The target was the HSR domain of human Sp110, a nuclear body protein. Its site was largely helical, bringing together the start of the chain and stretches nearer the far end.

Target sequence: MFTMTRAMEEALFQHFMHQKLGIAYAIHKPFPFFEGLLDNSIITKRMYMESLEACRNLIPVSRVVHNILTQLERTFNLSLLVTLFSQINLREYPNLVTIYRSFKRVGA

Starting minibinder, 77 residues: GERQIRRAALRYARQYRLPRFDREIFGFFMDILLSFFRRQMRAAGGTSRALSRALIFQIAAALEHQAHRLRRQHDAQ

All the structures and binding outcomes here were predicted by computer, and none was measured.

## Step 1: Ser35

With glycine in place of Ser35, in the binder's helix 2, the target was predicted to be engaged about as well as by the starting design, our baseline. Glycine removed a hydroxyl and tends to loosen a helix, but neither design could be placed reliably on the target, so there were no contacts to compare. Serine stayed.

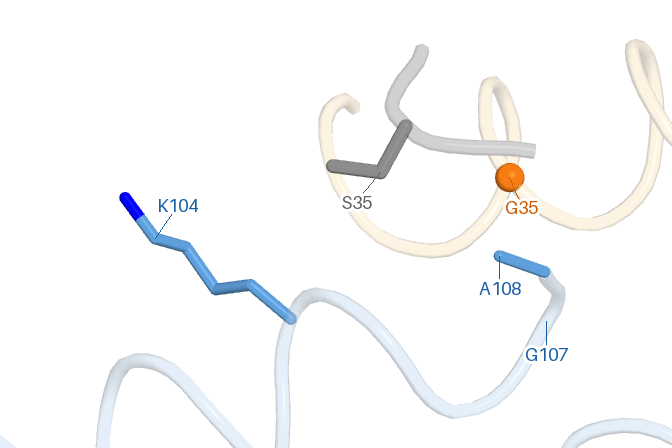
Glycine in place of Ser35, with the old side chain gray, the new residue orange, and target Lys104, Gly107 and Ala108 blue. These views use one predicted model apiece and draw its polar contacts as dashes; some don't hold up in repeat predictions, and the text doesn't count them.

## Step 2: Gln66

The mutant with lysine in place of Gln66, in helix 3, showed diminished predicted binding. A neutral amide had become a positive charge, which may have been unwelcome here, though no dependable pose supported that inference. Glutamine was kept.

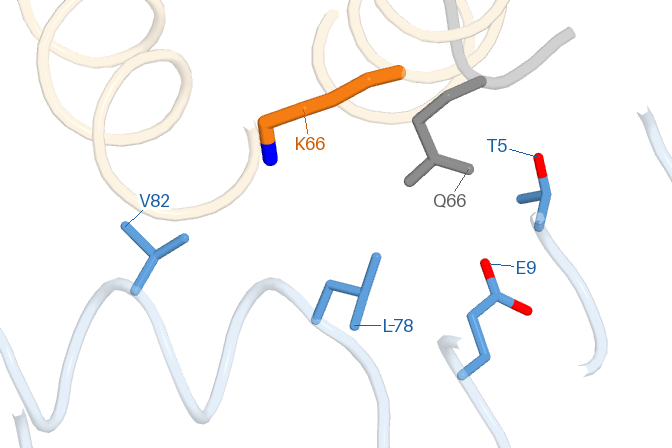
Lysine in place of Gln66, with target Thr5, Glu9, Leu78 and Val82.

## Step 3: Phe21

The computed outcome of leucine in place of Phe21, in helix 2, was a loss of binding. Leucine kept the hydrophobic character but gave up the broad aromatic face. With the binder's placement uncertain, I could only suspect that the ring mattered. The baseline stood.

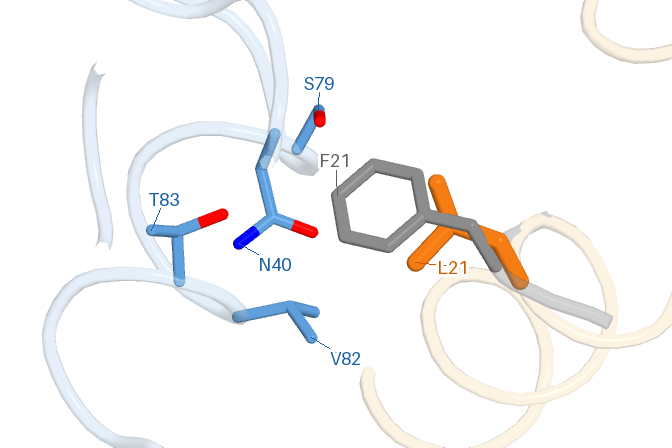
Leucine in place of Phe21, with target Asn40, Ser79, Val82 and Thr83.

## Step 4: Ile25, Phe28 and Arg69

Putting glutamine in place of Ile25 and tyrosine in place of Phe28 in helix 2, with lysine in place of Arg69 in helix 3, was expected to make binding weaker. Two hydrophobic side chains became more polar, perhaps making them costlier to bury. No trustworthy contacts singled out a culprit, and all three mutations were dropped.

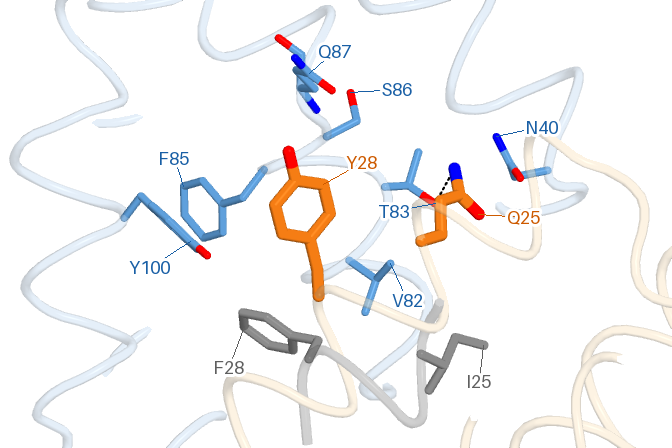
Tyrosine in place of Phe28 and glutamine in place of Ile25, with target residues including Val82, Phe85 and Tyr100.

## Step 5: Arg39

The sequence containing glutamate in place of Arg39, in helix 2, bound with about the same predicted tightness. Reversing the charge left the pose unresolved, so this said little about the position's preferences. Arginine remained.

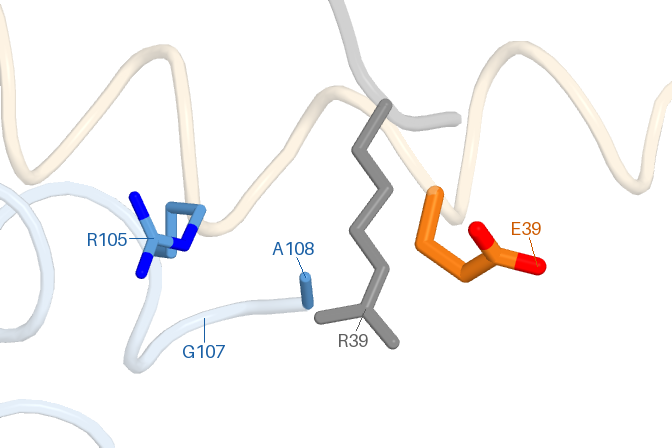
Glutamate in place of Arg39, with target Arg105, Gly107 and Ala108.

## Step 6: Ile25

With leucine in place of Ile25, modelled engagement roughly matched the baseline's. The swap moved a branch point while preserving size and hydrophobicity. It produced no settled pose and was not carried forward.

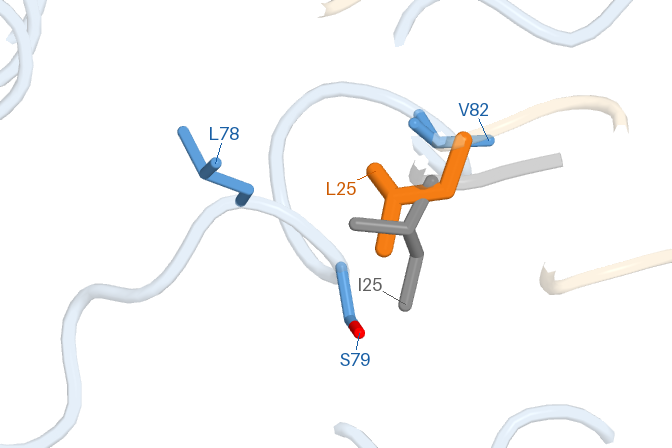
Leucine in place of Ile25, with target Leu78, Ser79 and Val82.

## Step 7: Leu33

In the mutant with isoleucine in place of Leu33, in helix 2, predicted binding was slightly diminished. Isoleucine branches close to the backbone and suits helices less well, a possible explanation that I had no firm contacts to check. Leucine stayed.

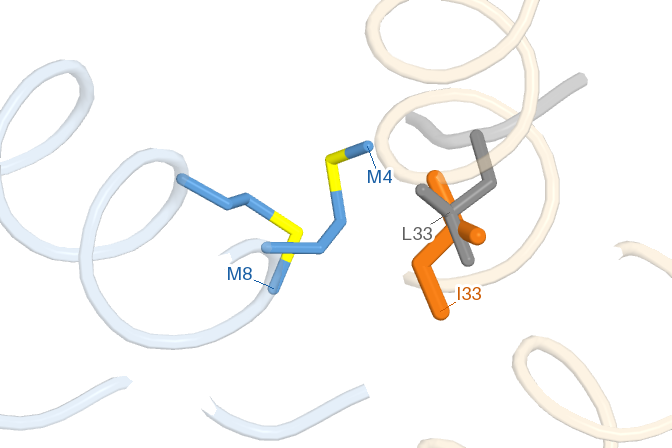
Isoleucine in place of Leu33, with target Met4 and Met8.

## Step 8: Ile32, Ser35 and Ala62

The outcome of leucine in place of Ile32, glutamate in place of Ser35 and leucine in place of Ala62 was a predicted loss of binding. Helix 2 received a reshaped hydrophobic side chain and a negative charge, while helix 3 gained bulk. The complex remained too uncertain to separate these effects, and the set was discarded.

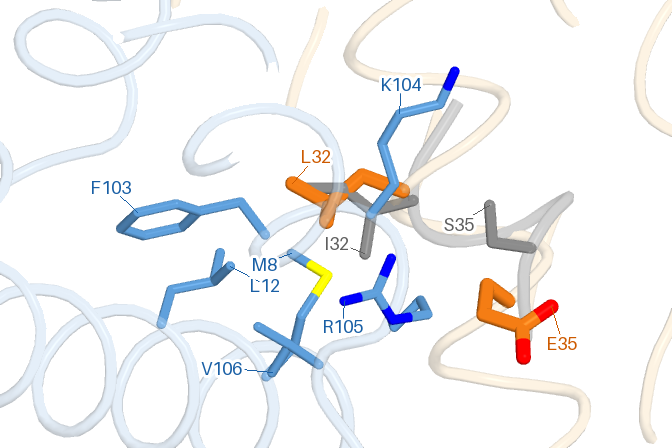
Leucine in place of Ile32 and glutamate in place of Ser35, with target residues including Met8, Leu12 and Lys104.

## Step 9: Ala62

Introducing methionine in place of Ala62 was expected to make binding slightly weaker. A long side chain may have fitted less easily than a methyl group, although neither design docked convincingly enough to show it. Alanine was retained.

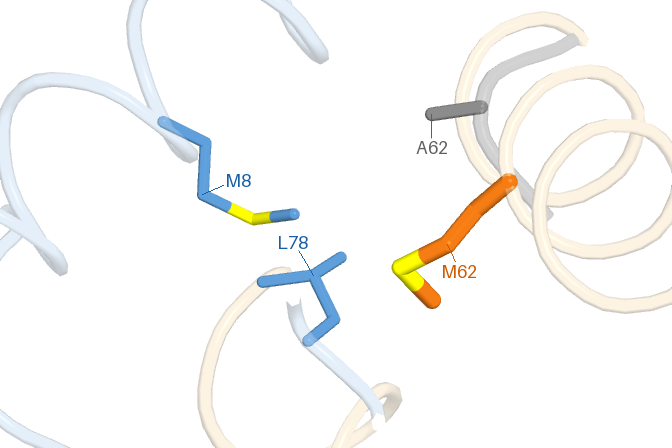
Methionine in place of Ala62, with the old binder laid onto the new pose beside target Met8 and Leu78.

## Step 10: Ala61

The sequence containing tyrosine in place of Ala61, in helix 3, bound with essentially unchanged tightness in the model. The large ring offered more surface for packing, yet the binder still found no definite position. The starting design remained the baseline.

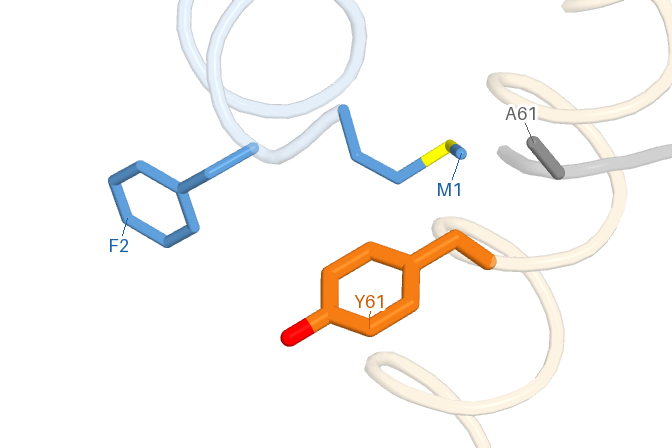
Tyrosine in place of Ala61, with target Met1 and Phe2.

## Step 11: His65

With glutamate in place of His65, in helix 3, the target was predicted to be engaged far better than by the baseline. The binder now took up a well-defined pose, in which its Glu65 hydrogen-bonded to target Thr5 and rested against it.

A carboxylate is a good acceptor for threonine, and negative charge is generally favorable near the beginning of a helix, where Thr5 lay. Either property could have helped anchor the binder. This single mutation gave the new baseline.

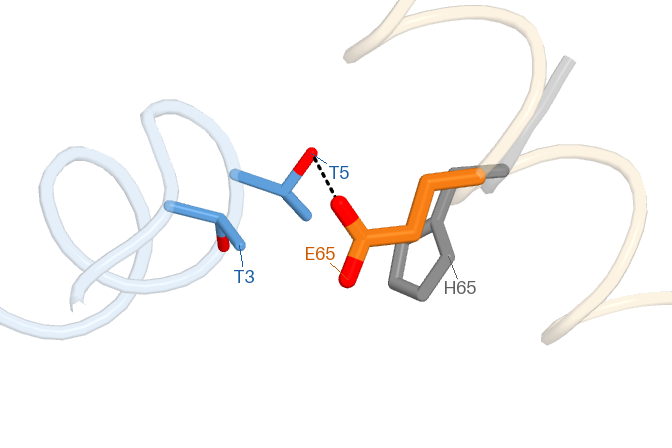
Glutamate in place of His65, with target Thr3 and Thr5.

## Step 12: Phe36

The mutant with tyrosine in place of Phe36, in helix 2, showed enhanced predicted binding. Phenylalanine had lain against target Met4, Met8 and Gly107, whereas tyrosine kept only the latter two.

Nearby, binder Ile32 gained contact with target Met8. Binder Arg39 formed hydrogen bonds to the backbone of target Lys104 and Val106, and its charge no longer sat close to that of target Arg105. I inferred that the hydroxyl helped indirectly, by shifting how the helix sat. Tyr36 joined Glu65 in the baseline.

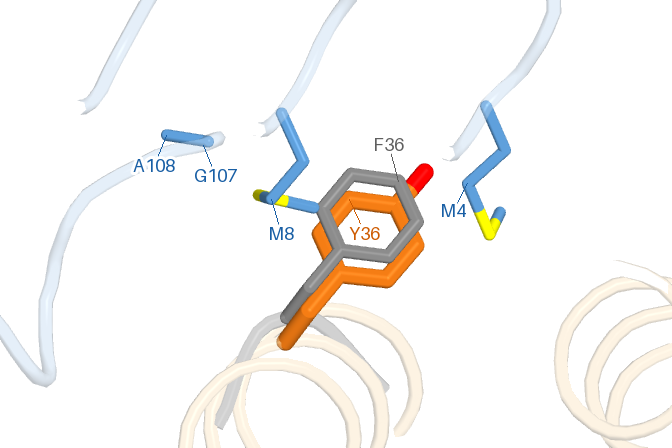
Tyrosine in place of Phe36, with target Met4, Met8, Gly107 and Ala108.

## Step 13: Glu24, Ser35 and Ala62

The outcome of phenylalanine in place of Glu24, aspartate in place of Ser35 and phenylalanine in place of Ala62 was a large loss of predicted binding, and the pose became unreliable again. Glu24, in helix 2, had only grazed target Val82. Ser35 had hydrogen-bonded to the backbone of target Lys104, and Ala62 had nestled against target Met4 while its own backbone bonded to Thr5.

A ring at position 62 could have obstructed that close approach, and aspartate could not donate a hydrogen bond as serine can. Neither explanation was isolated, and the baseline stood.

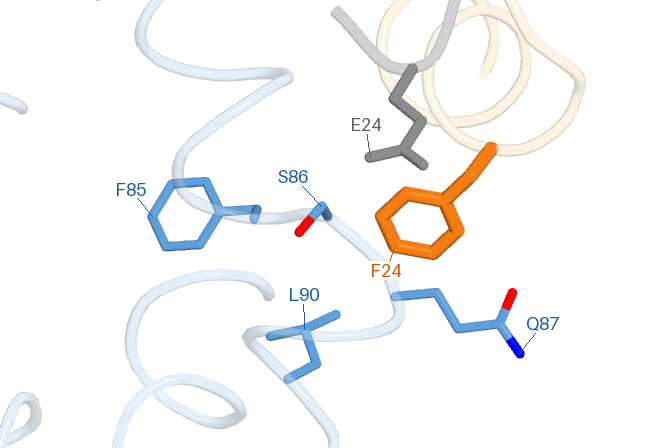
Phenylalanine in place of Glu24, with the old binder laid onto the new pose beside target Phe85, Ser86, Gln87 and Leu90.

## Step 14: Ser35, Gln66 and Arg69

Putting asparagine in place of Ser35, methionine in place of Gln66 and lysine in place of Arg69 was expected to make binding far tighter. Asn35 preserved the hydrogen bond to the backbone of target Lys104 and added packing against that residue. Met66 traded glutamine's hydrogen bond to target Glu9 for packing across Thr5, Glu9 and Leu78. Lys69 maintained the salt bridge to Glu9, while binder Ile59 lost touch with target Met4.

Flexible methionine plausibly filled a partly hydrophobic patch while lysine kept the acid paired, but the credit belonged to the three together. All entered the baseline.

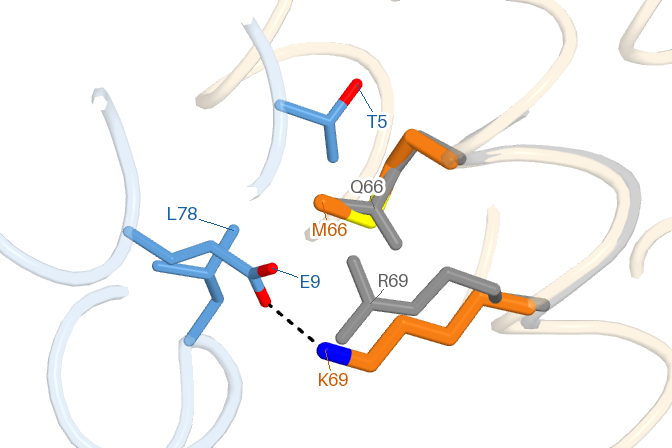
Methionine in place of Gln66 and lysine in place of Arg69, with target Thr5, Glu9 and Leu78.

## Step 15: Phe26, Phe29 and Met66

The sequence containing leucines in place of Phe26 and Phe29, in helix 2, and glutamine in place of Met66 was predicted to bind more loosely. Position 26 made no consistent target contact either way. Phe29 had pressed against target Thr5, Met8 and Leu78, but leucine merely brushed the last two, and Gln66 scarcely reached target Glu9 and Leu78.

Other contacts shifted: binder Phe28 and Phe57 picked up target Leu78 and Met1 respectively, binder Tyr36 moved from Met8 to Met4, and binder Leu33 and Ala62 left Met4. Thinner packing at positions 29 and 66 seemed the likeliest cause, and the mutations were dropped.

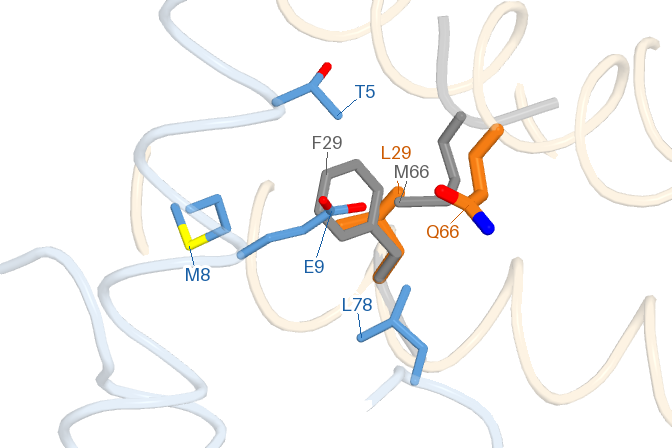
Leucine in place of Phe29 and glutamine in place of Met66, with target Thr5, Met8, Glu9 and Leu78.

## Step 16: Phe21, Ile25 and Phe28

With leucines in place of Phe21 and Ile25 and tryptophan in place of Phe28, modelled engagement was far worse than the baseline's, and no credible pose survived. All three original side chains had converged on target Val82. Phe21 also touched target Asn40 and Ser79, Ile25 touched Leu78 and Ser79, and Phe28 touched Leu81 and Tyr100.

Shrinking one ring while enlarging another may have spoiled that fit. In the starting design, Leu21 alone had lowered predicted binding and Leu25 had changed little, but tryptophan was never tried separately. The baseline was kept.

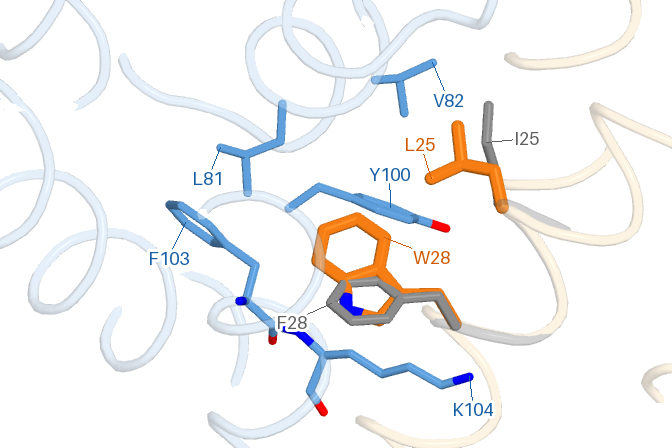
Tryptophan in place of Phe28 and leucine in place of Ile25, with the old binder laid onto the new pose beside target residues including Leu81, Val82 and Tyr100.

## What the predictions favored

The best variant came from step 14 and carried Asn35, Tyr36, Glu65, Met66 and Lys69. It had a confidently modelled interface and far better predicted binding than the start.

Final sequence: GERQIRRAALRYARQYRLPRFDREIFGFFMDILLNYFRRQMRAAGGTSRALSRALIFQIAAALEEMAHKLRRQHDAQ

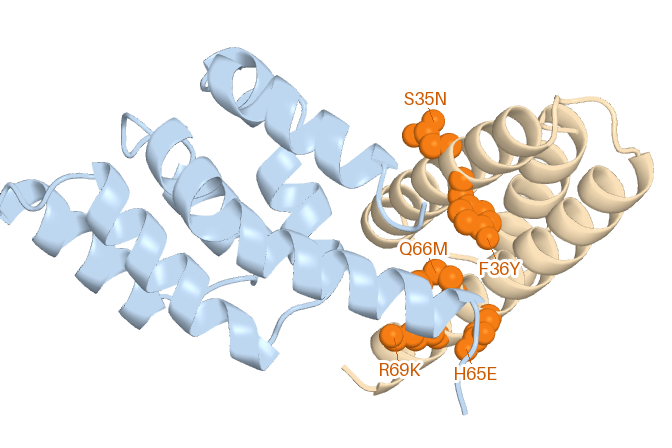
The final complex, with the target pale blue, the binder pale orange and side chains differing from the start as orange spheres.

The predictions favored a hydrophobic face on binder helix 2, with Phe21, Ile25 and Phe28 around target Val82, and Phe29, Ile32, Leu33 and Tyr36 around target Met8. Beside it, hydrogen-bond donors suited the target's backbone, with Asn35 reaching Lys104 and Arg39 reaching Arg105 and Val106.

On helix 3, the clearest single preference was glutamate at position 65, bonded to target Thr3 and Thr5. The favored arrangement also had Gln58 and a small Ala62 against target Met4, methionine at 66 reaching target Leu78, and a positive charge at 69 for target Glu9.

The predictions disfavored leucine at 21, lysine at 66 and, mildly, isoleucine at 33. Every larger residue tried at 62 accompanied a decline. Acids at 35, replacements for Phe28 and a smaller side chain at 29 also looked best avoided, though that evidence came only from combined mutations.